Reading an antibody interface with a hydrogenase maturation factor

A glutamate projects from a strand of our target, a hydrogenase maturation factor from Sulfolobaceae, placing a negative charge right beside a hydrophobic patch. Our binder, an antibody Fv, covers both.

Target sequence: MCLSFPARVVQVEDPIAFVDYGNNVIEPVLLNGFEDIKEGDYVVVSYGMIMEKISEEEFREMLKYEEELARVVQDV

Starting design: VH: EVQLVQSGAEVKKPGASVKVSCKASGYTFIYDSIHWVRQAPGQGLEWIGYIFLFNGRTTYRRKFQGRVTMTADTSTSTVYMELSSLRSEDTAVYYCARTDARRGYIRSLGYWGQGTLVTVSS VL: DVQVTQSPSSLSASVGDRVTITCRSSQSLLSSYGSNRLSWYLHKPGKAPQLLIYEASKRASGVPDRFSGSGSGTDFTLTISSLQPEDFATYYCQQGYSKPFTFGQGTKVEIK

Predicted complex (target, then binder):
């Protein structure tokens, strides 16, 4: 029901993480109680907060899916 | 445009304290940090520490630990740095400087105050 | 603490000259995110320092394109392609990889 976005952690400043959604624009999000988030980690963000820590492989798969979806929508 | 305006020059005796203010005008982004950097006569730049504006958390360089305190007053958009137990080697120009997360300056100091000369002499 | 060392300590140059300043770090400044945490500043007596370059190679807002940064890991370079009268100043590199942030000793660029 909510939009979830894969992102990479650029910097942590508790209680905030600065993340990159793949567009090199850095955005602040809440750590949301995660104590083990560090620079370079891959995460899922919803509602301006971290929802899940993910692997690099999962991050790449989510980006591929988003790119595929954007391509299909554009061809309509 | 962001401007950082610092308090005026101070002359202090050894053992005293000094409190320098840094007022942000125009725009304040709570996810930015205010850093303090000093330059003694004939020397380079020396980082003192910073305060994270979102929650007031501070980090100080070890040599200043126990002598420096940084605080923020959000109602006046002003950050303060207090340095106690002053010595002659603390004579320097003290700068406040700010990150700019919107421009990607999160490990860099994008905006600087005009500097405050603190002179410590007998 | 991470230390950064600049070379040369000073240089003399004429308007129009190409100027190159190097900065070497005691350890790699390449973050786990993949950014080199090195910045360059210009500083004139009586003025506030001015950010020129961030993340080793990105030009800060409003900085002329004659300023460029390069390098990765431990070795970094600031280049001024054609020195202008307003560029006679002291230049500092700064590592932002870890706290405390540290600055190089400075490079004074003087008029010949």
């Amino acid at each position: 029901m909510c939009l979830s976005f894969p992102a990479r952690v650029v910097q942590v400043e508790d209680p905030i993480a600065f993340v990159d959604y793949g567009n090199n624009v850095i955005e602040p999000v809440l750590l949301n109680g995660f104590e083990d988030i560090k620079e370079g980690d891959y995460v899922v963000v919803s509602y301006g907060m971290i929802m899940e820590k993910i692997s690099e492989e999962e991050f790449r798969e989510m980006l591929k899916y988003e790119e595929e979806l954007a391509r299909v929508v554009q061809d309509v | 445009e962001v401007q950082l305006v610092q308090s005026g020059a101070e002359v202090k005796k050894p053992g005293a304290s000094v409190k320098v203010s840094c007022k942000a005008s125009g725009y304040t982004f709570i996810y930015d940090s205010i850093h303090w950097v000093r330059q003694a006569p004939g020397q380079g730049l020396e980082w003192i520490g910073y305060i994270f504006l979102f929650n007031g958390r501070t980090t100080y360089r070890r040599k200043f630990q126990g002598r420096v305190t940084m605080t923020a007053d959000t109602s006046t958009s002003t950050v303060y740095m207090e340095l106690s137990s002053l010595r002659s080697e603390d004579t320097a120009v003290y700068y406040c400087a700010r990150t700019d997360a919107r421009r990607g300056y999160i490990r860099s100091l994008g905006y600087w105050g005009q500097g405050t000369l603190v002179t410590v002499s007998s | 603490d991470v230390q950064v060392t600049q070379s040369p300590s000073s240089l003399s140059a004429s308007v129009g000259d190409r100027v190159t300043i190097t900065c070497r770090s005691s350890q790699s400044l390449l973050s786990s995110y993949g950014s080199n945490r090195l910045s360059w500043y210009l500083h004139k007596p009586g003025k506030a320092p001015q950010l020129l370059i961030y993340e080793a190679s990105k030009r800060a807002s409003g900085v002329p394109d004659r300023f460029s940064g390069s390098g990765s890991g431990t070795d970094f370079t600031l280049t001024i392609s054609s020195l202008q009268p307003e560029d006679f100043a002291t230049y500092y590199c700064q590592q932002g990889y870890s706290k405390p942030f540290t600055f190089g000793q400075g490079t004074k660029v003087e008029i010949k």

Every structure here, like every rise, fall or tie in binding, is a computational estimate rather than a measurement. Binder residues are labelled heavy or light and numbered sequentially along each chain; all other residues are the target's.

That glutamate is Glu13. At the start, heavy CDR-H2 meets it and the adjoining stretch from Asp14 to Ile16, while heavy Tyr31 rests on Ile16, Phe18 and Pro28. Heavy CDR-H3 lies over Gln11, and light CDR-L1 reaches Arg8, Val10, Asp20 and Glu39. This design is our first running best.

1. Q: Say we engineer heavy Ile106Pro/light Ser31Thr into the binder. Gain, loss, or no real change in binding? A: A predicted loss. Heavy Ile106 ordinarily sits against Gln11 and Ile26, and light Ser31 hydrogen-bonds to Glu39. The candidate cannot be placed reliably on the target. Proline may distort CDR-H3, or threonine's extra methyl may crowd CDR-L1, but the effects cannot be separated. We keep the starting design.

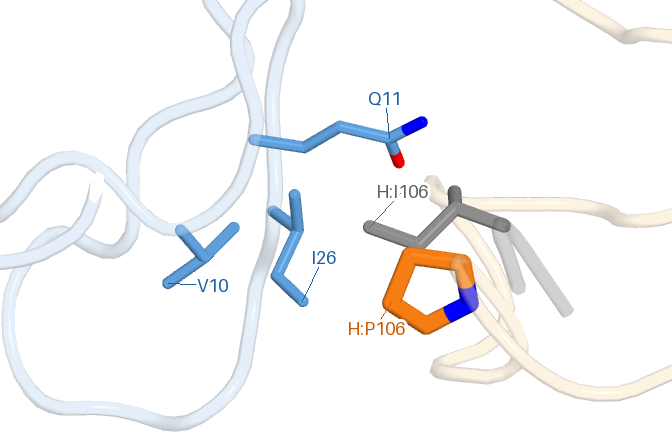
Heavy Ile106Pro is shown with the old side chain in gray, the new one in orange, and target Val10, Gln11 and Ile26 in blue. The close-ups each come from a single predicted structure, whose polar contacts are dashed; only those that persist from model to model count as bonds in the text.

2. Q: How does heavy Phe52Lys fare against the target compared with the running best? A: It is predicted to fare far worse. The phenylalanine ring in CDR-H2 lies against Glu13 and Ile16, and with lysine no dependable binding arrangement emerges. A positive charge near Glu13 sounds attractive, but this spot probably needs a flat, nonpolar surface.

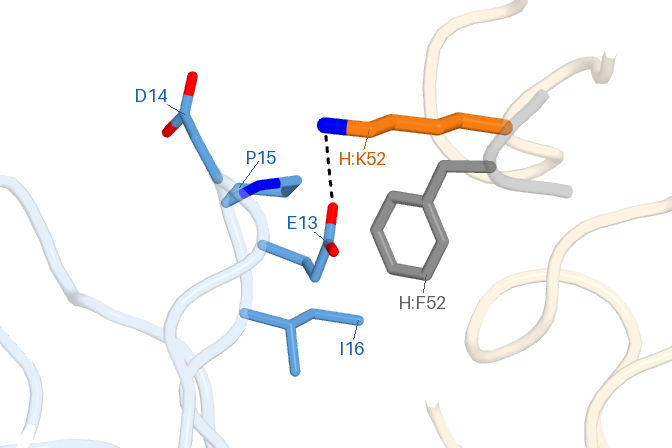
Heavy Phe52Lys appears beside target Glu13, Asp14, Pro15 and Ile16.

3. Q: Does light Ser32Trp push the binder's affinity up or down? A: Down, by the prediction. Light Ser32 hydrogen-bonds to Arg8 through its backbone, which might suggest that any side chain will do. Yet the tryptophan candidate has no trustworthy placement, perhaps because the bulky indole keeps that backbone from approaching.

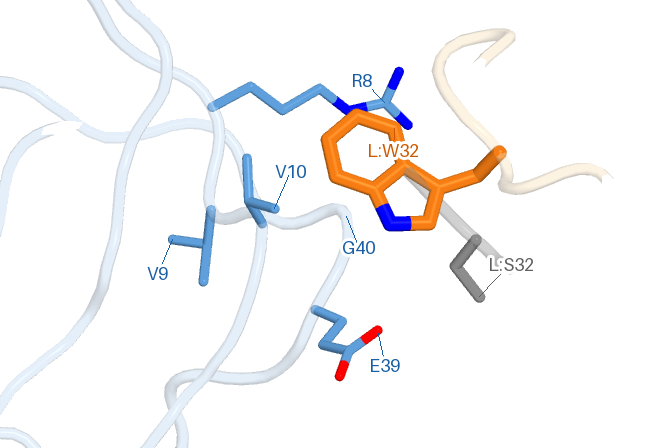
Light Ser32Trp is drawn with target Arg8, Val10 and Glu39.

4. Q: Suppose we put in light Arg37Tyr. Gain, loss, or no real change? A: No real change is predicted. This CDR-L1 arginine forms a salt bridge with Glu39 and a hydrogen bond to the Val10 backbone. Tyrosine gives those up but hydrogen-bonds to Glu39, while light Ser32 picks up a bond to the Glu39 backbone. The new contacts plausibly offset the old, and the running best keeps its arginine.

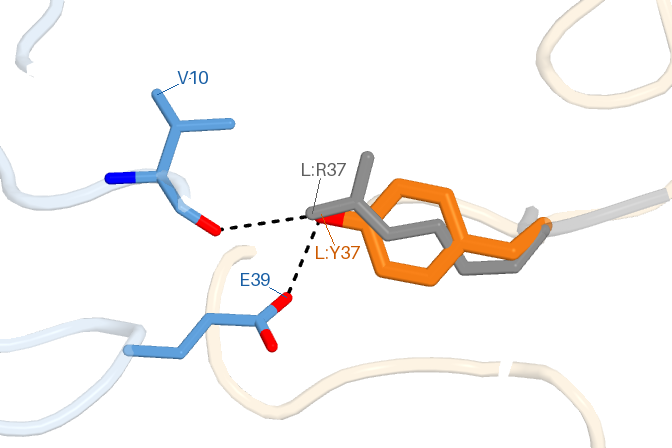
Light Arg37Tyr is shown near target Val10 and Glu39.

5. Q: How does heavy Phe54Ser compare with the running best? A: Its computed binding is far worse. Heavy Phe54, in CDR-H2, covers Pro15 and Ile16, and the serine candidate cannot be positioned with confidence. A small hydroxyl side chain presumably leaves these nonpolar residues uncovered.

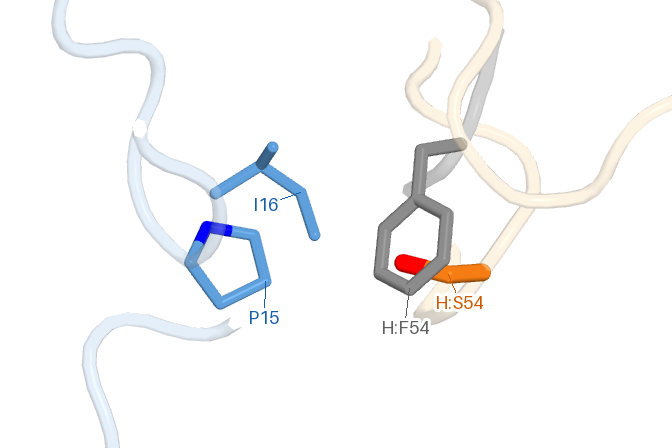
Heavy Phe54Ser appears with target Pro15 and Ile16.

6. Q: In your opinion, does heavy Tyr31Trp/heavy Arg107Thr move affinity up or down? A: Neither direction, the prediction suggests. In CDR-H1, tryptophan covers Ile16, Phe18 and Pro28 just as tyrosine does. In CDR-H3, threonine only grazes Gln11, whereas arginine lies against it, hydrogen-bonds to it and pairs with Glu39. Light Ser31 and light Tyr33 also lose touch with Glu39. Both substitutions may be tolerated, or one may offset the other; neither is carried forward.

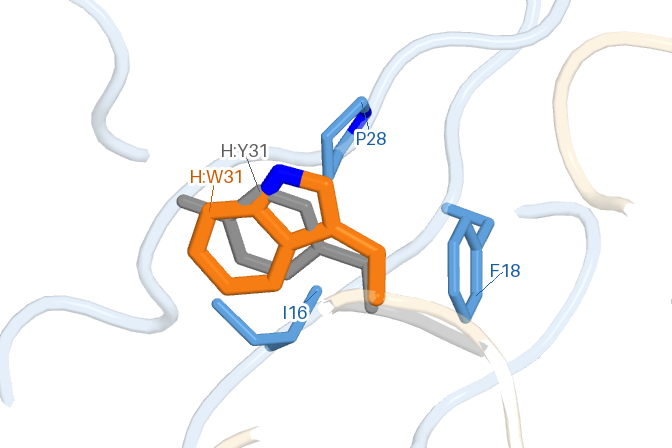
Heavy Tyr31Trp is drawn with target Ile16, Phe18 and Pro28.

7. Q: Say we introduce heavy Ile106Glu. Gain, loss, or no real change? A: A large predicted loss. Isoleucine offers Gln11 and Ile26 a branched hydrocarbon surface, and the glutamate candidate yields no credible complex. A likely reason is the cost of taking a charge out of water and setting it against a partly nonpolar surface.

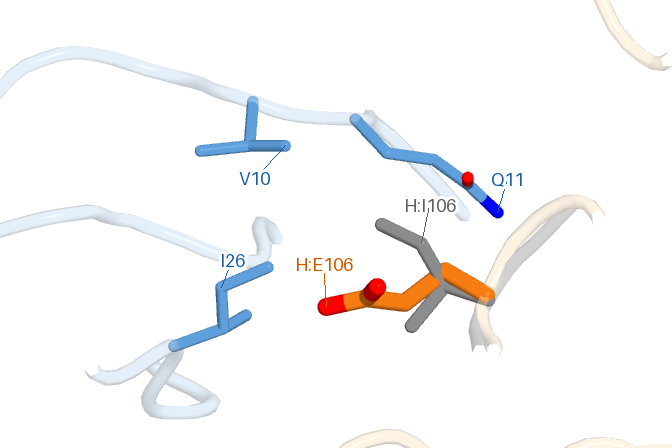
Heavy Ile106Glu is laid onto the earlier design's pose, with target Val10, Gln11 and Ile26.

8. Q: Could you describe how heavy Ala101Arg fares beside the running best? A: It is predicted to fare better. This CDR-H3 alanine touches only Phe18. Arginine keeps that contact while adding a hydrogen bond to Gln11 and a salt bridge with Glu13, so its long stem and charged tip seem to suit this mixed surface. Nearby, heavy Phe52 gains contact with Phe18, and the heavy Ile106 backbone bonds to Gln11 as heavy Arg107 lets go of it. This candidate becomes the running best.

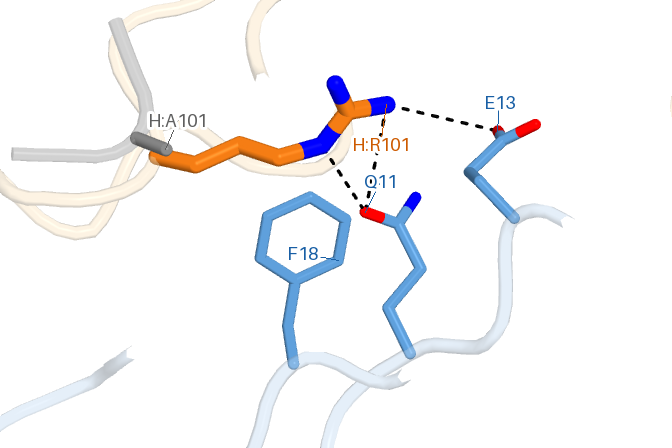
Heavy Ala101Arg is shown among target Gln11, Glu13 and Phe18.

9. Q: Would you expect heavy Phe52Tyr to push affinity up or down? A: Sharply down, as computed. Heavy Phe52 now nestles among Glu13, Ile16 and Phe18, and merely adding a hydroxyl leaves the binder without a reliable fit. Together with the lysine result, this suggests a snug site that accepts neither extra length nor a polar tip.

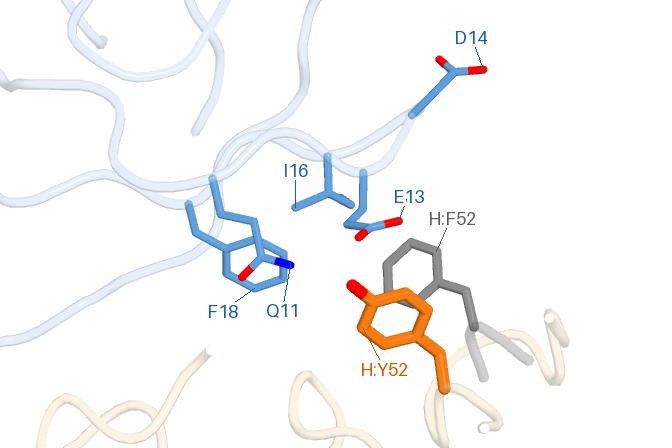
Heavy Phe52Tyr appears with target Glu13, Ile16 and Phe18.

10. Q: Suppose we build in light Ser31Ile. Gain, loss, or no real change? A: A large loss is predicted. Isoleucine cannot make serine's hydrogen bond to Glu39, and the candidate's position on the target is uncertain. But candidate 6 loses that bond with no net penalty, so the greasy, branched bulk is the likelier problem.

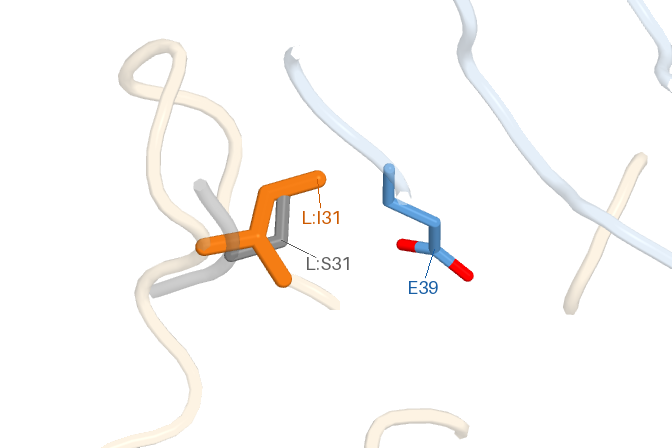
Light Ser31Ile is drawn beside target Glu39.

11. Q: How does light Ser31Arg/light Tyr33Arg fare relative to the running best? A: Far worse, in the prediction. Light Ser31 bonds to Glu39, while light Tyr33 lies against Arg8, Val10 and Glu39, hydrogen-bonds to Asp20, and holds Arg8 through its backbone. No convincing complex forms with the arginines. Repulsion from Arg8, crowding or loss of the ring could each contribute, so neither substitution takes the blame alone.

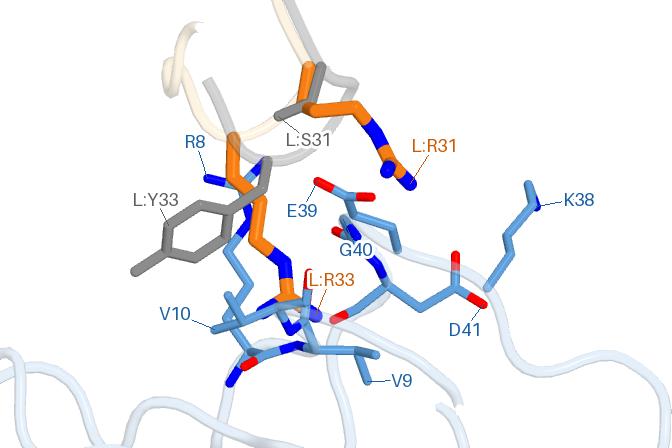
Light Ser31Arg/light Tyr33Arg is laid onto the earlier design's pose, near target Arg8, Val10 and Glu39.

12. Q: What is your view of light Tyr33Gln: affinity up or down? A: Modelled affinity goes down. Glutamine still touches Arg8, reaches Gly40 and hydrogen-bonds to the Val9 backbone, but tyrosine's bonds to Asp20 and Arg8 vanish, as does its packing against Val10 and Glu39. Light Ser31, light Ser32 and light Arg37 also lose hydrogen bonds, suggesting that the ring helps seat the whole loop. Tyrosine stays.

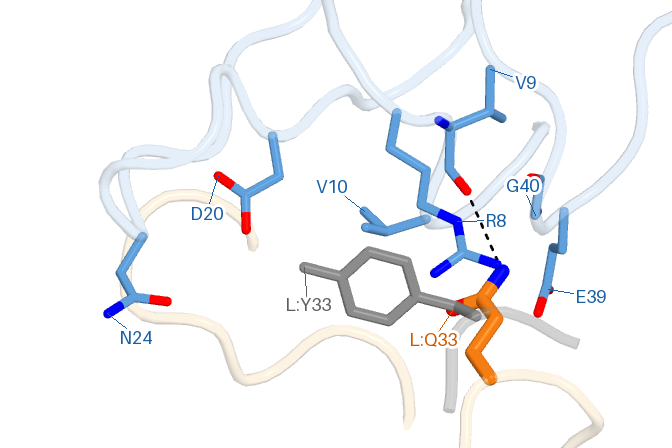
Light Tyr33Gln is shown with target Arg8, Val9, Val10, Asp20 and Gly40.

13. Q: Say we make heavy Tyr50Lys/heavy Asn55Ser. Gain, loss, or no real change? A: A large computed loss. In CDR-H2, lysine replaces tyrosine's packing and hydrogen bond at Glu13 with a salt bridge. Serine merely brushes Asp14 and Pro15, where asparagine bonds to the Asp14 backbone. Despite some new packing elsewhere, heavy Arg101 loses its bonds to Gln11 and Glu13. Lysine may compete with it for the glutamate, though either substitution could be responsible.

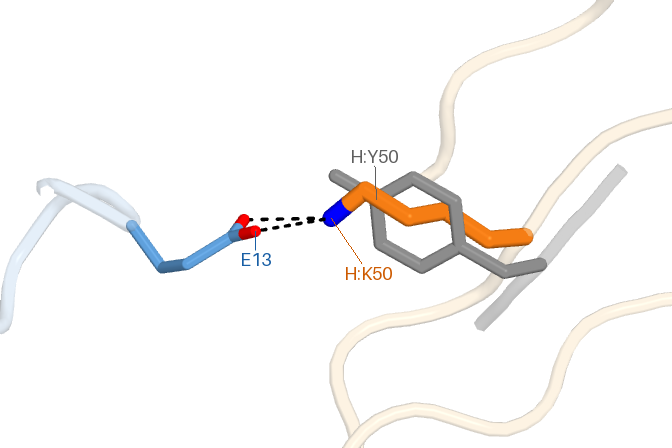
Heavy Tyr50Lys appears next to target Glu13.

14. Q: Briefly, how does light Lys99Tyr fare compared with the running best? A: It is predicted to bind better. In the running best, this CDR-L3 lysine forms a salt bridge with Glu13; tyrosine offers a hydrogen bond instead. That exchange alone does not explain the gain, although with heavy Arg101 already at Glu13, a neutral partner may ease the crowding of positive charge. The substitution joins heavy Ala101Arg in the running best.

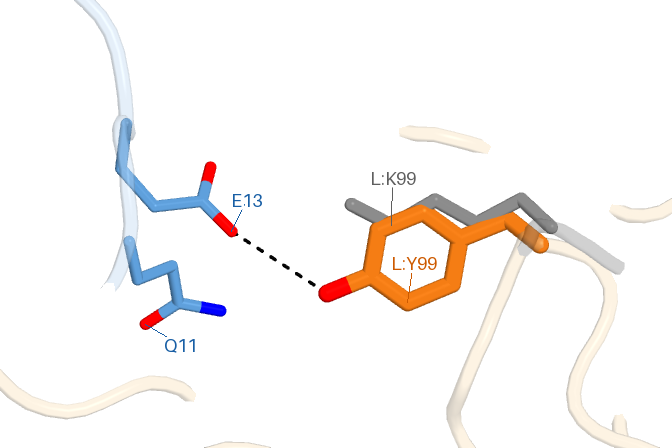
Light Lys99Tyr is drawn with target Gln11 and Glu13.

15. Q: Does heavy Tyr50Leu/heavy Arg57Ser send affinity up or down? A: Far down, by the estimate. Heavy Tyr50 lies against Glu13 and hydrogen-bonds to it, while heavy Arg57 at this stage only skims Asp14. The candidate has no dependable binding geometry. Losing the tyrosine looks the more costly change, but nothing isolates it, and both residues stay as they are.

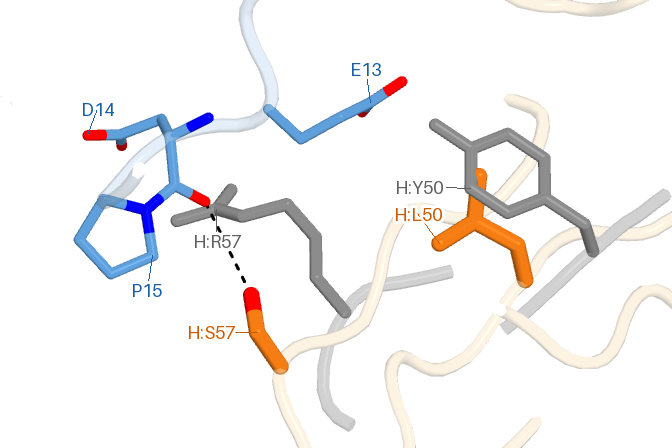
Heavy Tyr50Leu/heavy Arg57Ser is shown with target Glu13, Asp14 and Pro15.

16. Q: Suppose we engineer in heavy Thr99Glu/light Ser98Asp. Gain, loss, or no real change? A: A predicted gain. Neither original residue has a lasting contact with the target. Heavy Glu99, in CDR-H3, reaches Gln11, whose amide can donate a hydrogen bond to its carboxylate; light Asp98, in CDR-L3, still makes no stable contact. Meanwhile heavy Phe29 leaves Pro28, heavy Arg102 loses a salt bridge with Glu27, and light Ser31 releases Glu39. The new bond to Gln11 may help, but credit belongs to the pair, and both are kept.

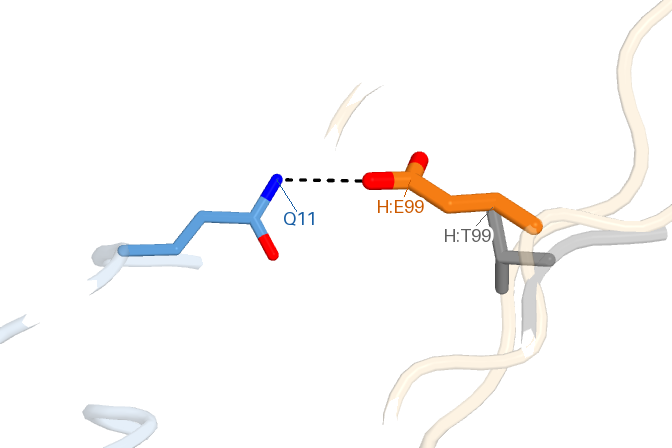
Heavy Thr99Glu appears beside target Gln11.

The best design overall is candidate 16, carrying heavy Thr99Glu/heavy Ala101Arg/light Ser98Asp/light Lys99Tyr. It is predicted to bind far better than the start, with moderate confidence in the modelled interface.

Final design: VH: EVQLVQSGAEVKKPGASVKVSCKASGYTFIYDSIHWVRQAPGQGLEWIGYIFLFNGRTTYRRKFQGRVTMTADTSTSTVYMELSSLRSEDTAVYYCAREDRRRGYIRSLGYWGQGTLVTVSS VL: DVQVTQSPSSLSASVGDRVTITCRSSQSLLSSYGSNRLSWYLHKPGKAPQLLIYEASKRASGVPDRFSGSGSGTDFTLTISSLQPEDFATYYCQQGYDYPFTFGQGTKVEIK

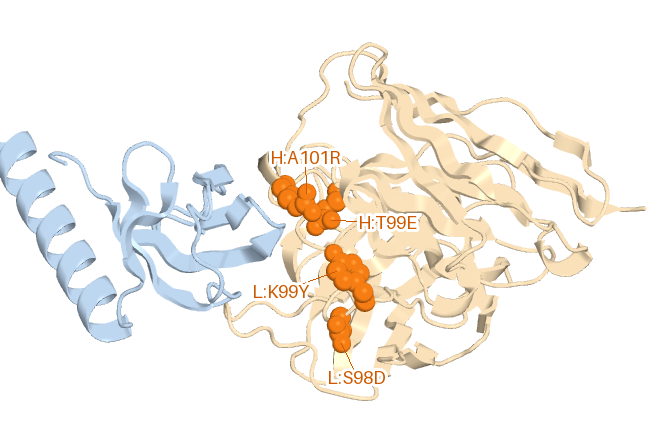
The whole final complex shows the target in pale blue and the binder in pale orange, with side chains that differ from the start as orange spheres.

So what does this target want? The predictions favor aromatic cover for the patch formed by Pro15, Ile16, Phe18 and Pro28: phenylalanine at heavy 52 and heavy 54, and tyrosine, or possibly tryptophan, at heavy 31. Around Glu13 and Gln11 they favor arginine at heavy 101, nonpolar isoleucine at heavy 106, and tyrosine over lysine at light 99, although that tyrosine's bond does not persist in the final model. Paired substitutions give less direct support to heavy Glu99 with light Asp98, and to keeping heavy Tyr50 on Glu13 with heavy Asn55 and heavy Arg57 at the Asp14 backbone.

Near Arg8, Asp20 and Glu39, they favor tyrosine at light 33 and small serines at light 31 and light 32, while light 37 accepts arginine or tyrosine. They disfavor bulk at those serines, polar replacements for the heavy phenylalanines, and a negative charge at heavy 106. A salt bridge is no guarantee of better predicted binding, so judge each by the packing and neighboring bonds it displaces.